Interviewer: The target is the DNA polymerase beta domain protein region from Spirosoma: MTDEQFLQAVKRQVCELDPQAEVWLFGSRARGDARDDSDWDFFVLTDKPVNWTYKRQLRDHLYDVGFNTNHIISTIIQSTKDVPFLAATDLYQNVMDEGKRL

The starting antibody Fv, numbered sequentially along each chain, is: VH: EVQLVESGGGLVQPGGSLRLSCAASGFTISDVYMHWVRQAPGKGLEWVASIDPESDDTSYADSVKGRFTISADTSKNTAYLQMNSLRAEDTAVYYCARDGHYDEANVDGFAYWGQGTLVTVSS VL: DIQMTQSPSSLSASVGDRVTITCRASQSIGDDLAWYQQKPGKAPKLLIYSAYILLSGVPSRFSGSRSGTDFTLTISSLQPEDFATYYCQQTDFESSTFGQGTKVEIK

Designer: All structures and binding effects here are inferred by computation, not observed.

Interviewer: Take heavy-chain F110Y + light-chain S50D, in CDR-H3 and CDR-L2. Gain, loss or neutral?

Designer: The starting design has no reliable pose, so neither old residue has known partners. The prediction is a loss. The variant is also unplaced, leaving no contacts to explain why.

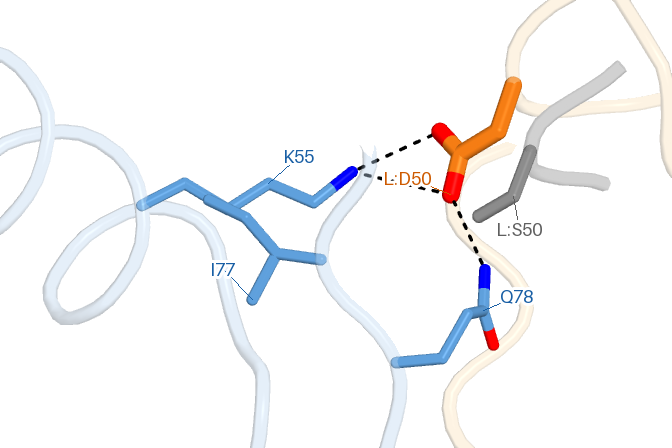
Light-chain S50D near target Lys55, Ile77 and Gln78, with the old side chain gray, the new one orange and target residues blue. Each close-up shows one of several predicted models, with close polar atoms joined by dashes; the text counts only contacts that most of the models share.

Interviewer: Does heavy-chain A105V + light-chain T91Y, in the two CDR3 loops of that unplaced parent, improve, impair or maintain binding?

Designer: It likely improves it greatly, and becomes the parent. A pose emerges with Val105 against target Asp82 and Phe85, and Tyr91 grazing target Trp52. Added nonpolar surface may anchor the loops, though neither substitution can be credited alone.

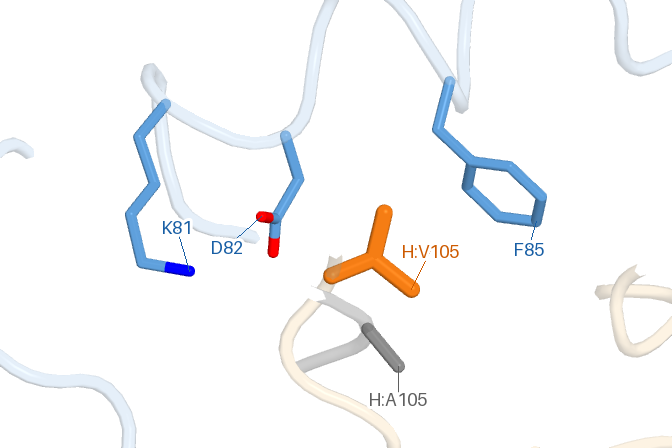
Heavy-chain A105V near target Lys81, Asp82 and Phe85, with the old binder laid onto the new pose.

Interviewer: Suppose light-chain Y91N replaces that tyrosine at the edge of target Trp52. What happens?

Designer: Predicted binding decreases, so tyrosine stays. Asn91 actually rests against Trp52, so contacts don't explain the drop. Perhaps the ring supports the surrounding loops.

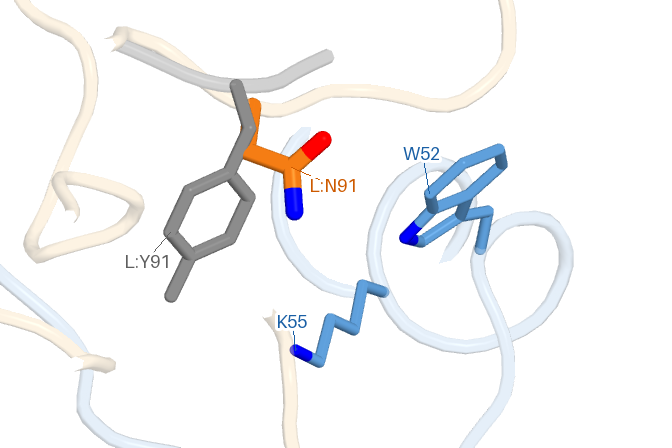
Light-chain Y91N beside target Trp52 and Lys55.

Interviewer: I only have budget for improvements. Does light-chain D92S qualify? Asp92 just brushes target Trp52.

Designer: It doesn't; predicted binding falls sharply and the pose becomes uncertain. So light a contact can't account for that. Aspartate may shape CDR-L3 or complement the nearby positive charge.

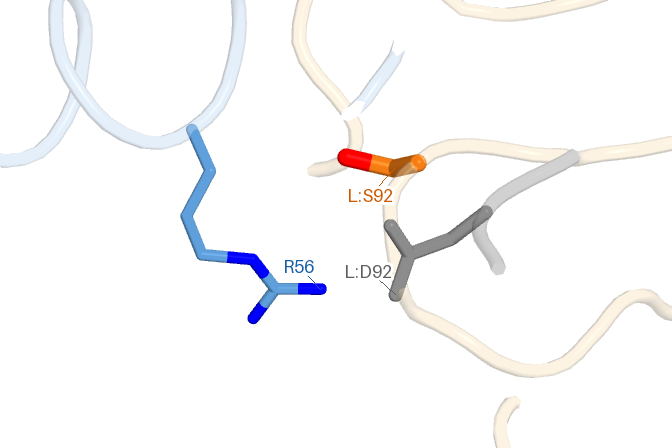
Light-chain D92S near target Arg56, with the variant laid onto the parent's pose.

Interviewer: In CDR-L1, Asp31 lies against target Ile76 and close to target Asp41. How would you label light-chain D31N?

Designer: A predicted gain, and the new parent. Asn31 keeps the Ile76 contact, and its neutral amide probably relieves repulsion between the two carboxylates.

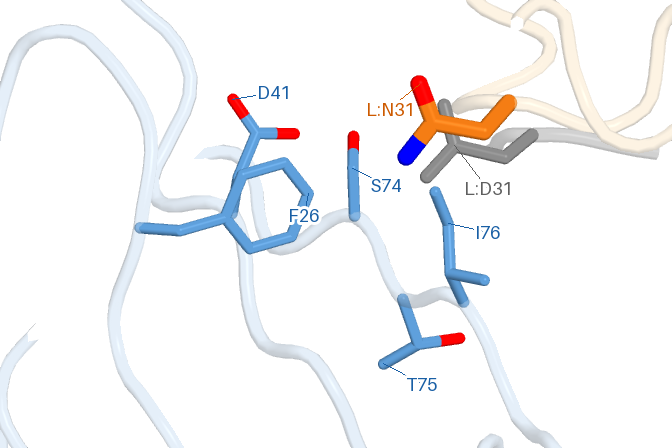
Light-chain D31N among target Phe26, Asp41, Ser74, Thr75 and Ile76.

Interviewer: What is your estimate for light-chain I53P? This CDR-L2 isoleucine nestles against target Gln78, Phe85 and Leu91.

Designer: It likely impairs binding severely, and no dependable pose remains. Proline has less reach and constrains the backbone, so it may both uncover this largely hydrophobic patch and distort the loop.

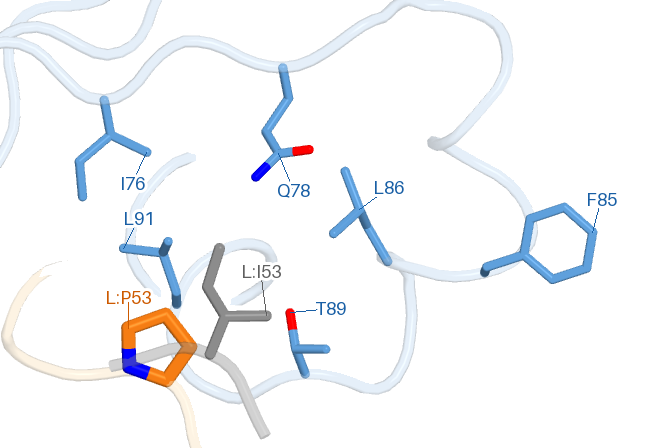
Light-chain I53P near target Ile76, Gln78, Phe85, Leu86, Thr89 and Leu91.

Interviewer: Say we introduce light-chain N31F, where the asparagine touches target Ile76. What follows?

Designer: Predicted binding increases, and this is carried forward. Phe31 spreads over target Phe26, Asp41, Ser74, Thr75 and Ile76. Like asparagine it is uncharged, but its ring seems to fill space the smaller residues left open.

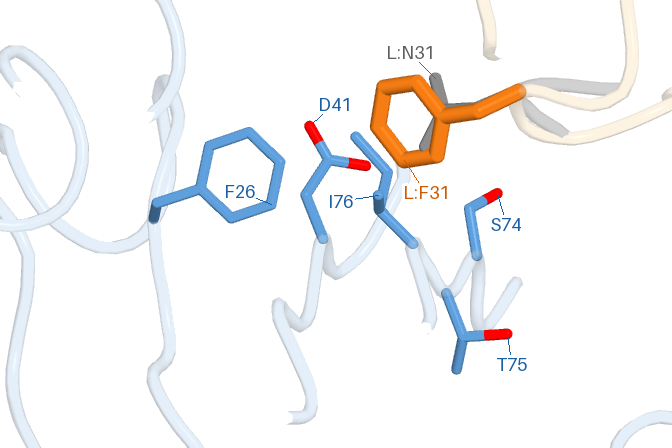
Light-chain N31F among target Phe26, Asp41, Ser74, Thr75 and Ile76.

Interviewer: Would light-chain S56F + D92W earn a place in the budget? Ser56 skims target Phe85, and Asp92 skims target Trp52.

Designer: No, modelled binding goes down. Phe56 still only skims Phe85. Trp92 meets target Arg59, light-chain Phe93 reaches target Arg56 and Arg59, and heavy-chain Ser50 reaches Trp52. But light-chain Tyr91 loses the packing and hydrogen bond it has with Trp52 in this parent, and heavy-chain Glu104 loses its backbone hydrogen bond to target Lys81. Those losses may outweigh the additions, though blame can't be divided between the substitutions.

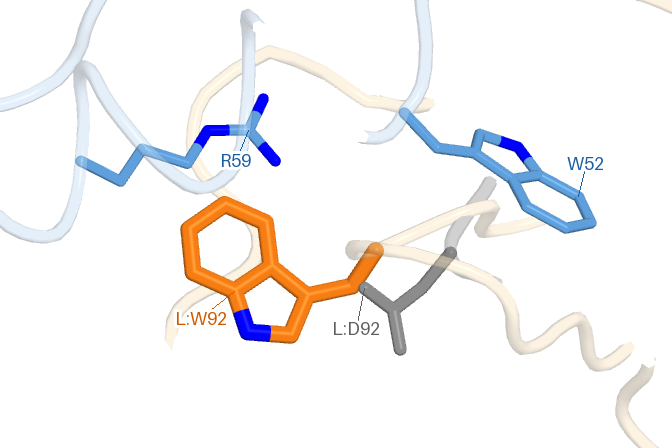
Light-chain D92W beside target Trp52 and Arg59.

Interviewer: Is heavy-chain Y33H a gain, a loss or neutral? In CDR-H1, Tyr33 leans on target Trp52 and hydrogen-bonds to target Thr53, including its backbone.

Designer: A predicted loss. His33 keeps Trp52 but drops the Thr53 bonds, and the heavy-chain Glu104 bond to target Lys81 goes too. Histidine is probably too short to stand in for the tyrosine hydroxyl.

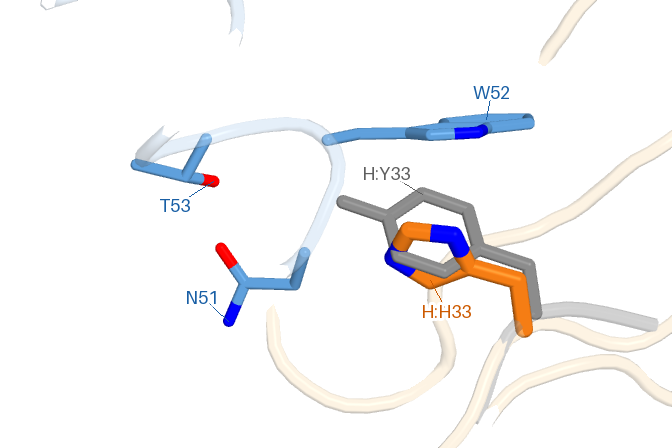
Heavy-chain Y33H near target Asn51, Trp52 and Thr53.

Interviewer: Light-chain Glu94, in CDR-L3, forms a salt bridge with target Arg56. How do you expect E94D to fare?

Designer: It likely maintains binding, and the parent stays. Asp94 makes the same bridge, suggesting the flexible arginine accommodates either length.

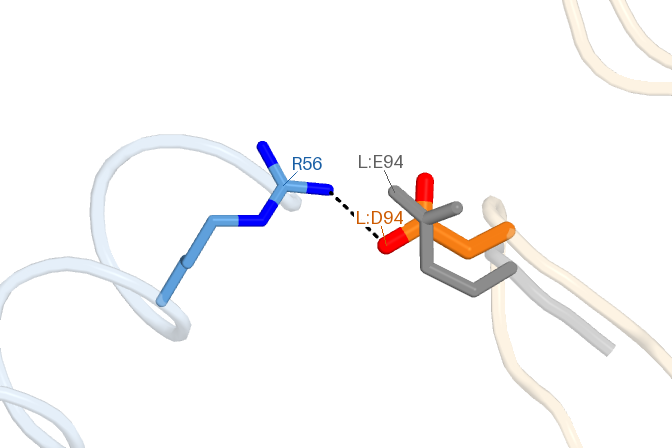
Light-chain E94D with target Arg56.

Interviewer: And if we introduce heavy-chain D108E, where the CDR-H3 aspartate pairs with target Lys55?

Designer: Predicted binding stays put, so it isn't kept. Glu108 retains the salt bridge and adds packing against Lys55, which light-chain Asp32 now bridges too. Meanwhile light-chain Tyr91 loses its hydrogen bond to target Trp52. The changes may roughly cancel.

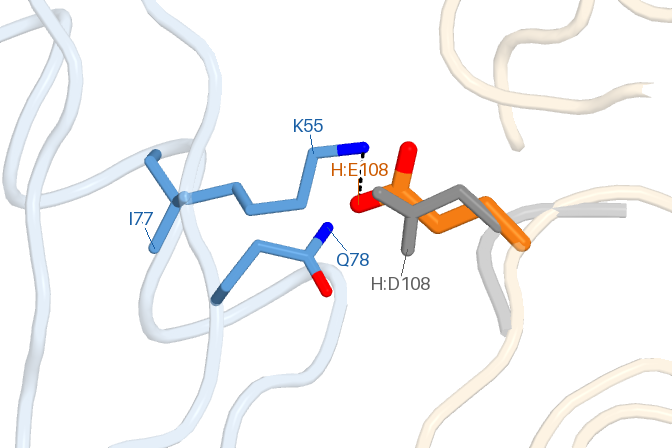
Heavy-chain D108E near target Lys55, Ile77 and Gln78.

Interviewer: Does heavy-chain V105S + N106D qualify as an improvement? Val105 sits against target Asp82 and Phe85, while Asn106 touches target Val50 and makes a backbone hydrogen bond to Asp82.

Designer: It doesn't; computed binding goes down. Ser105 finds no stable partner, and Asp106 keeps Val50 but trades the Asp82 bond for a salt bridge with target Lys55. The pose shifts, bringing some new light-chain contacts but separating light-chain Ile53 from Phe85, light-chain Asp32 from target Arg59, and heavy-chain Glu104 from target Lys81. Together the substitutions seem to loosen CDR-H3's hold on the helix around Asp82.

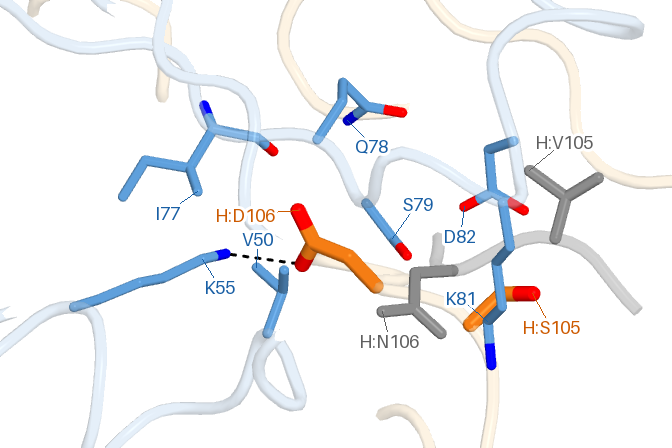
Heavy-chain V105S + N106D near target Val50, Lys55, Ile77, Gln78, Ser79, Lys81 and Asp82.

Interviewer: What label fits light-chain S28A + S56A? Ser28 faintly contacts target Asp39, Ile72 and Ser74, and Ser56 grazes target Phe85.

Designer: Neutral, by prediction, so the parent stands. Ala28 has no lasting contact and Ala56 still grazes Phe85. Neither hydroxyl appears to contribute much.

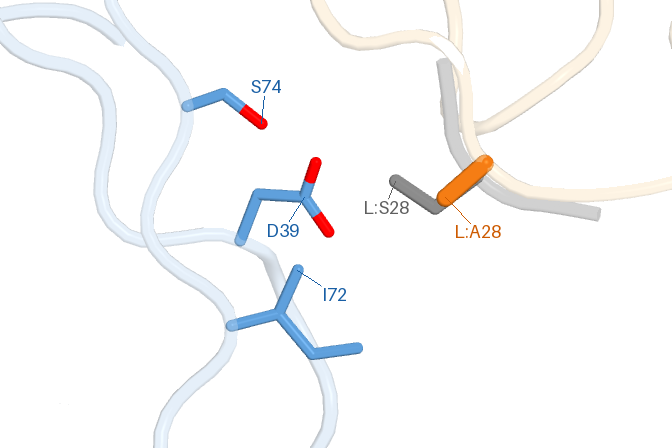
Light-chain S28A near target Asp39, Ile72 and Ser74.

Interviewer: Estimate the effect of light-chain G30D + A51V. Gly30 hardly reaches target Ser74, and Ala51 has no consistent target contact.

Designer: It likely improves binding, and both are carried forward. Asp30 packs against target Arg59 and Ser74, forms a salt bridge with Arg59, and hydrogen-bonds to the target Thr75 backbone. Light-chain Asp32 also gains a bridge to target Lys55. Val51 remains out of contact. The new carboxylate is the plausible cause, but an indirect role for valine can't be excluded.

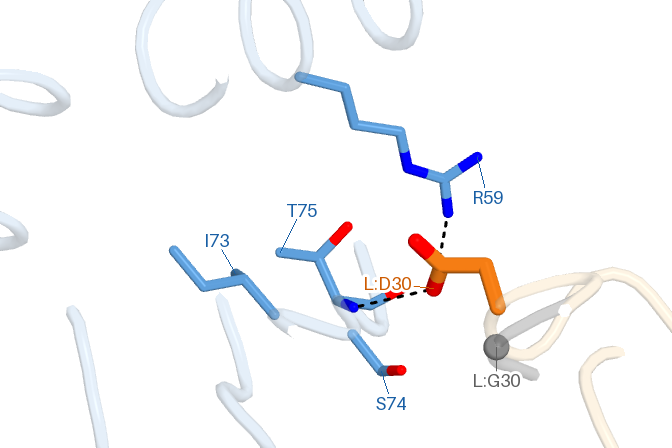
Light-chain G30D near target Arg59, Ile73, Ser74 and Thr75.

Interviewer: What happens with light-chain S56P, at that serine on the fringe of target Phe85?

Designer: Predicted binding barely moves, and serine stays. Pro56 makes fuller contact with Phe85, but this position is apparently too peripheral for that to count.

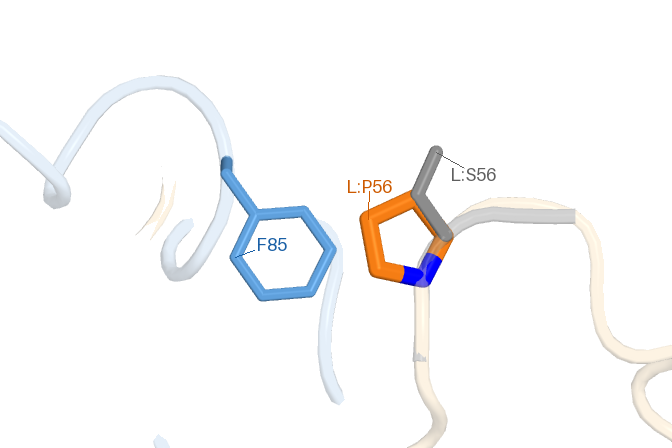
Light-chain S56P beside target Phe85.

Interviewer: Is light-chain F31D + F93P worth the budget? Phe31 covers target Phe26, Asp41 and Ser74 through Ile76, and Phe93 rests on target Trp52.

Designer: No, predicted binding drops steeply. Asp31 retains only Thr75 and Ile76, while Pro93 still touches Trp52. Light-chain Gly68 gains a backbone hydrogen bond to target Asp39, but light-chain Asp30 slips off Ser74, and heavy-chain Glu104 and Asn106 lose target Lys81 and Val50 respectively. Swapping the ring for an acid near Asp41 probably hurts, consistent with the earlier variants at 31, though proline may also disturb CDR-L3.

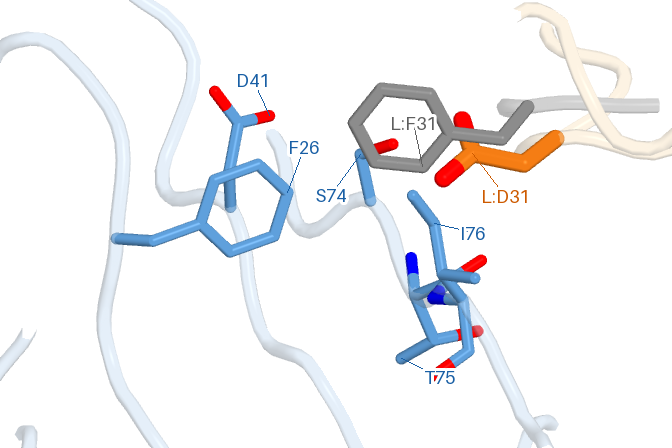
Light-chain F31D among target Phe26, Asp41, Ser74, Thr75 and Ile76.

Interviewer: Which design is best overall?

Designer: The one carrying heavy-chain A105V and light-chain G30D + D31F + A51V + T91Y. It has a confidently modelled interface and is predicted to bind far better than the start: VH: EVQLVESGGGLVQPGGSLRLSCAASGFTISDVYMHWVRQAPGKGLEWVASIDPESDDTSYADSVKGRFTISADTSKNTAYLQMNSLRAEDTAVYYCARDGHYDEVNVDGFAYWGQGTLVTVSS VL: DIQMTQSPSSLSASVGDRVTITCRASQSIDFDLAWYQQKPGKAPKLLIYSVYILLSGVPSRFSGSRSGTDFTLTISSLQPEDFATYYCQQYDFESSTFGQGTKVEIK

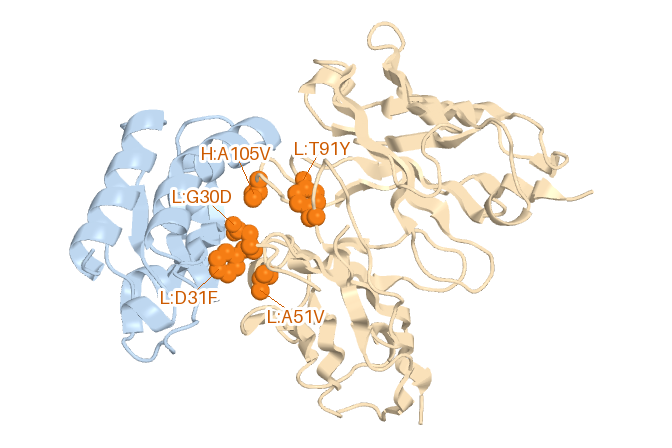
The final complex, with the target pale blue, the binder pale orange and side chains that differ from the start as orange spheres.

Interviewer: What does this target want from a binder?

Designer: The predictions favor nonpolar cover for its exposed hydrophobic patches. That means an aromatic ring at light-chain 31 over target Phe26 and Ile76, and branched side chains at heavy-chain 105 and light-chain 53 against target Phe85, with light-chain Tyr52 on target Ile76 and Leu91. Target Trp52 is surrounded by the rings of heavy-chain Tyr33 and light-chain Tyr91 and Phe93.

They also favor matched charges. Acids at light-chain 30 and 32 and heavy-chain 108 meet target Lys55 and Arg59, while the light-chain framework residue Arg66 pairs with target Asp39 and Asp41. Heavy-chain Glu104 and Asn106 add backbone hydrogen bonds to target Lys81 and Asp82. Either acid serves at light-chain 94 or heavy-chain 108, and light-chain 56 tolerates small replacements.

The predictions argue against an acid at light-chain 31, proline at light-chain 53, shrinking either tyrosine beside Trp52, making heavy-chain 105 and 106 more polar together, or giving up light-chain Asp92, however minor its contact looks.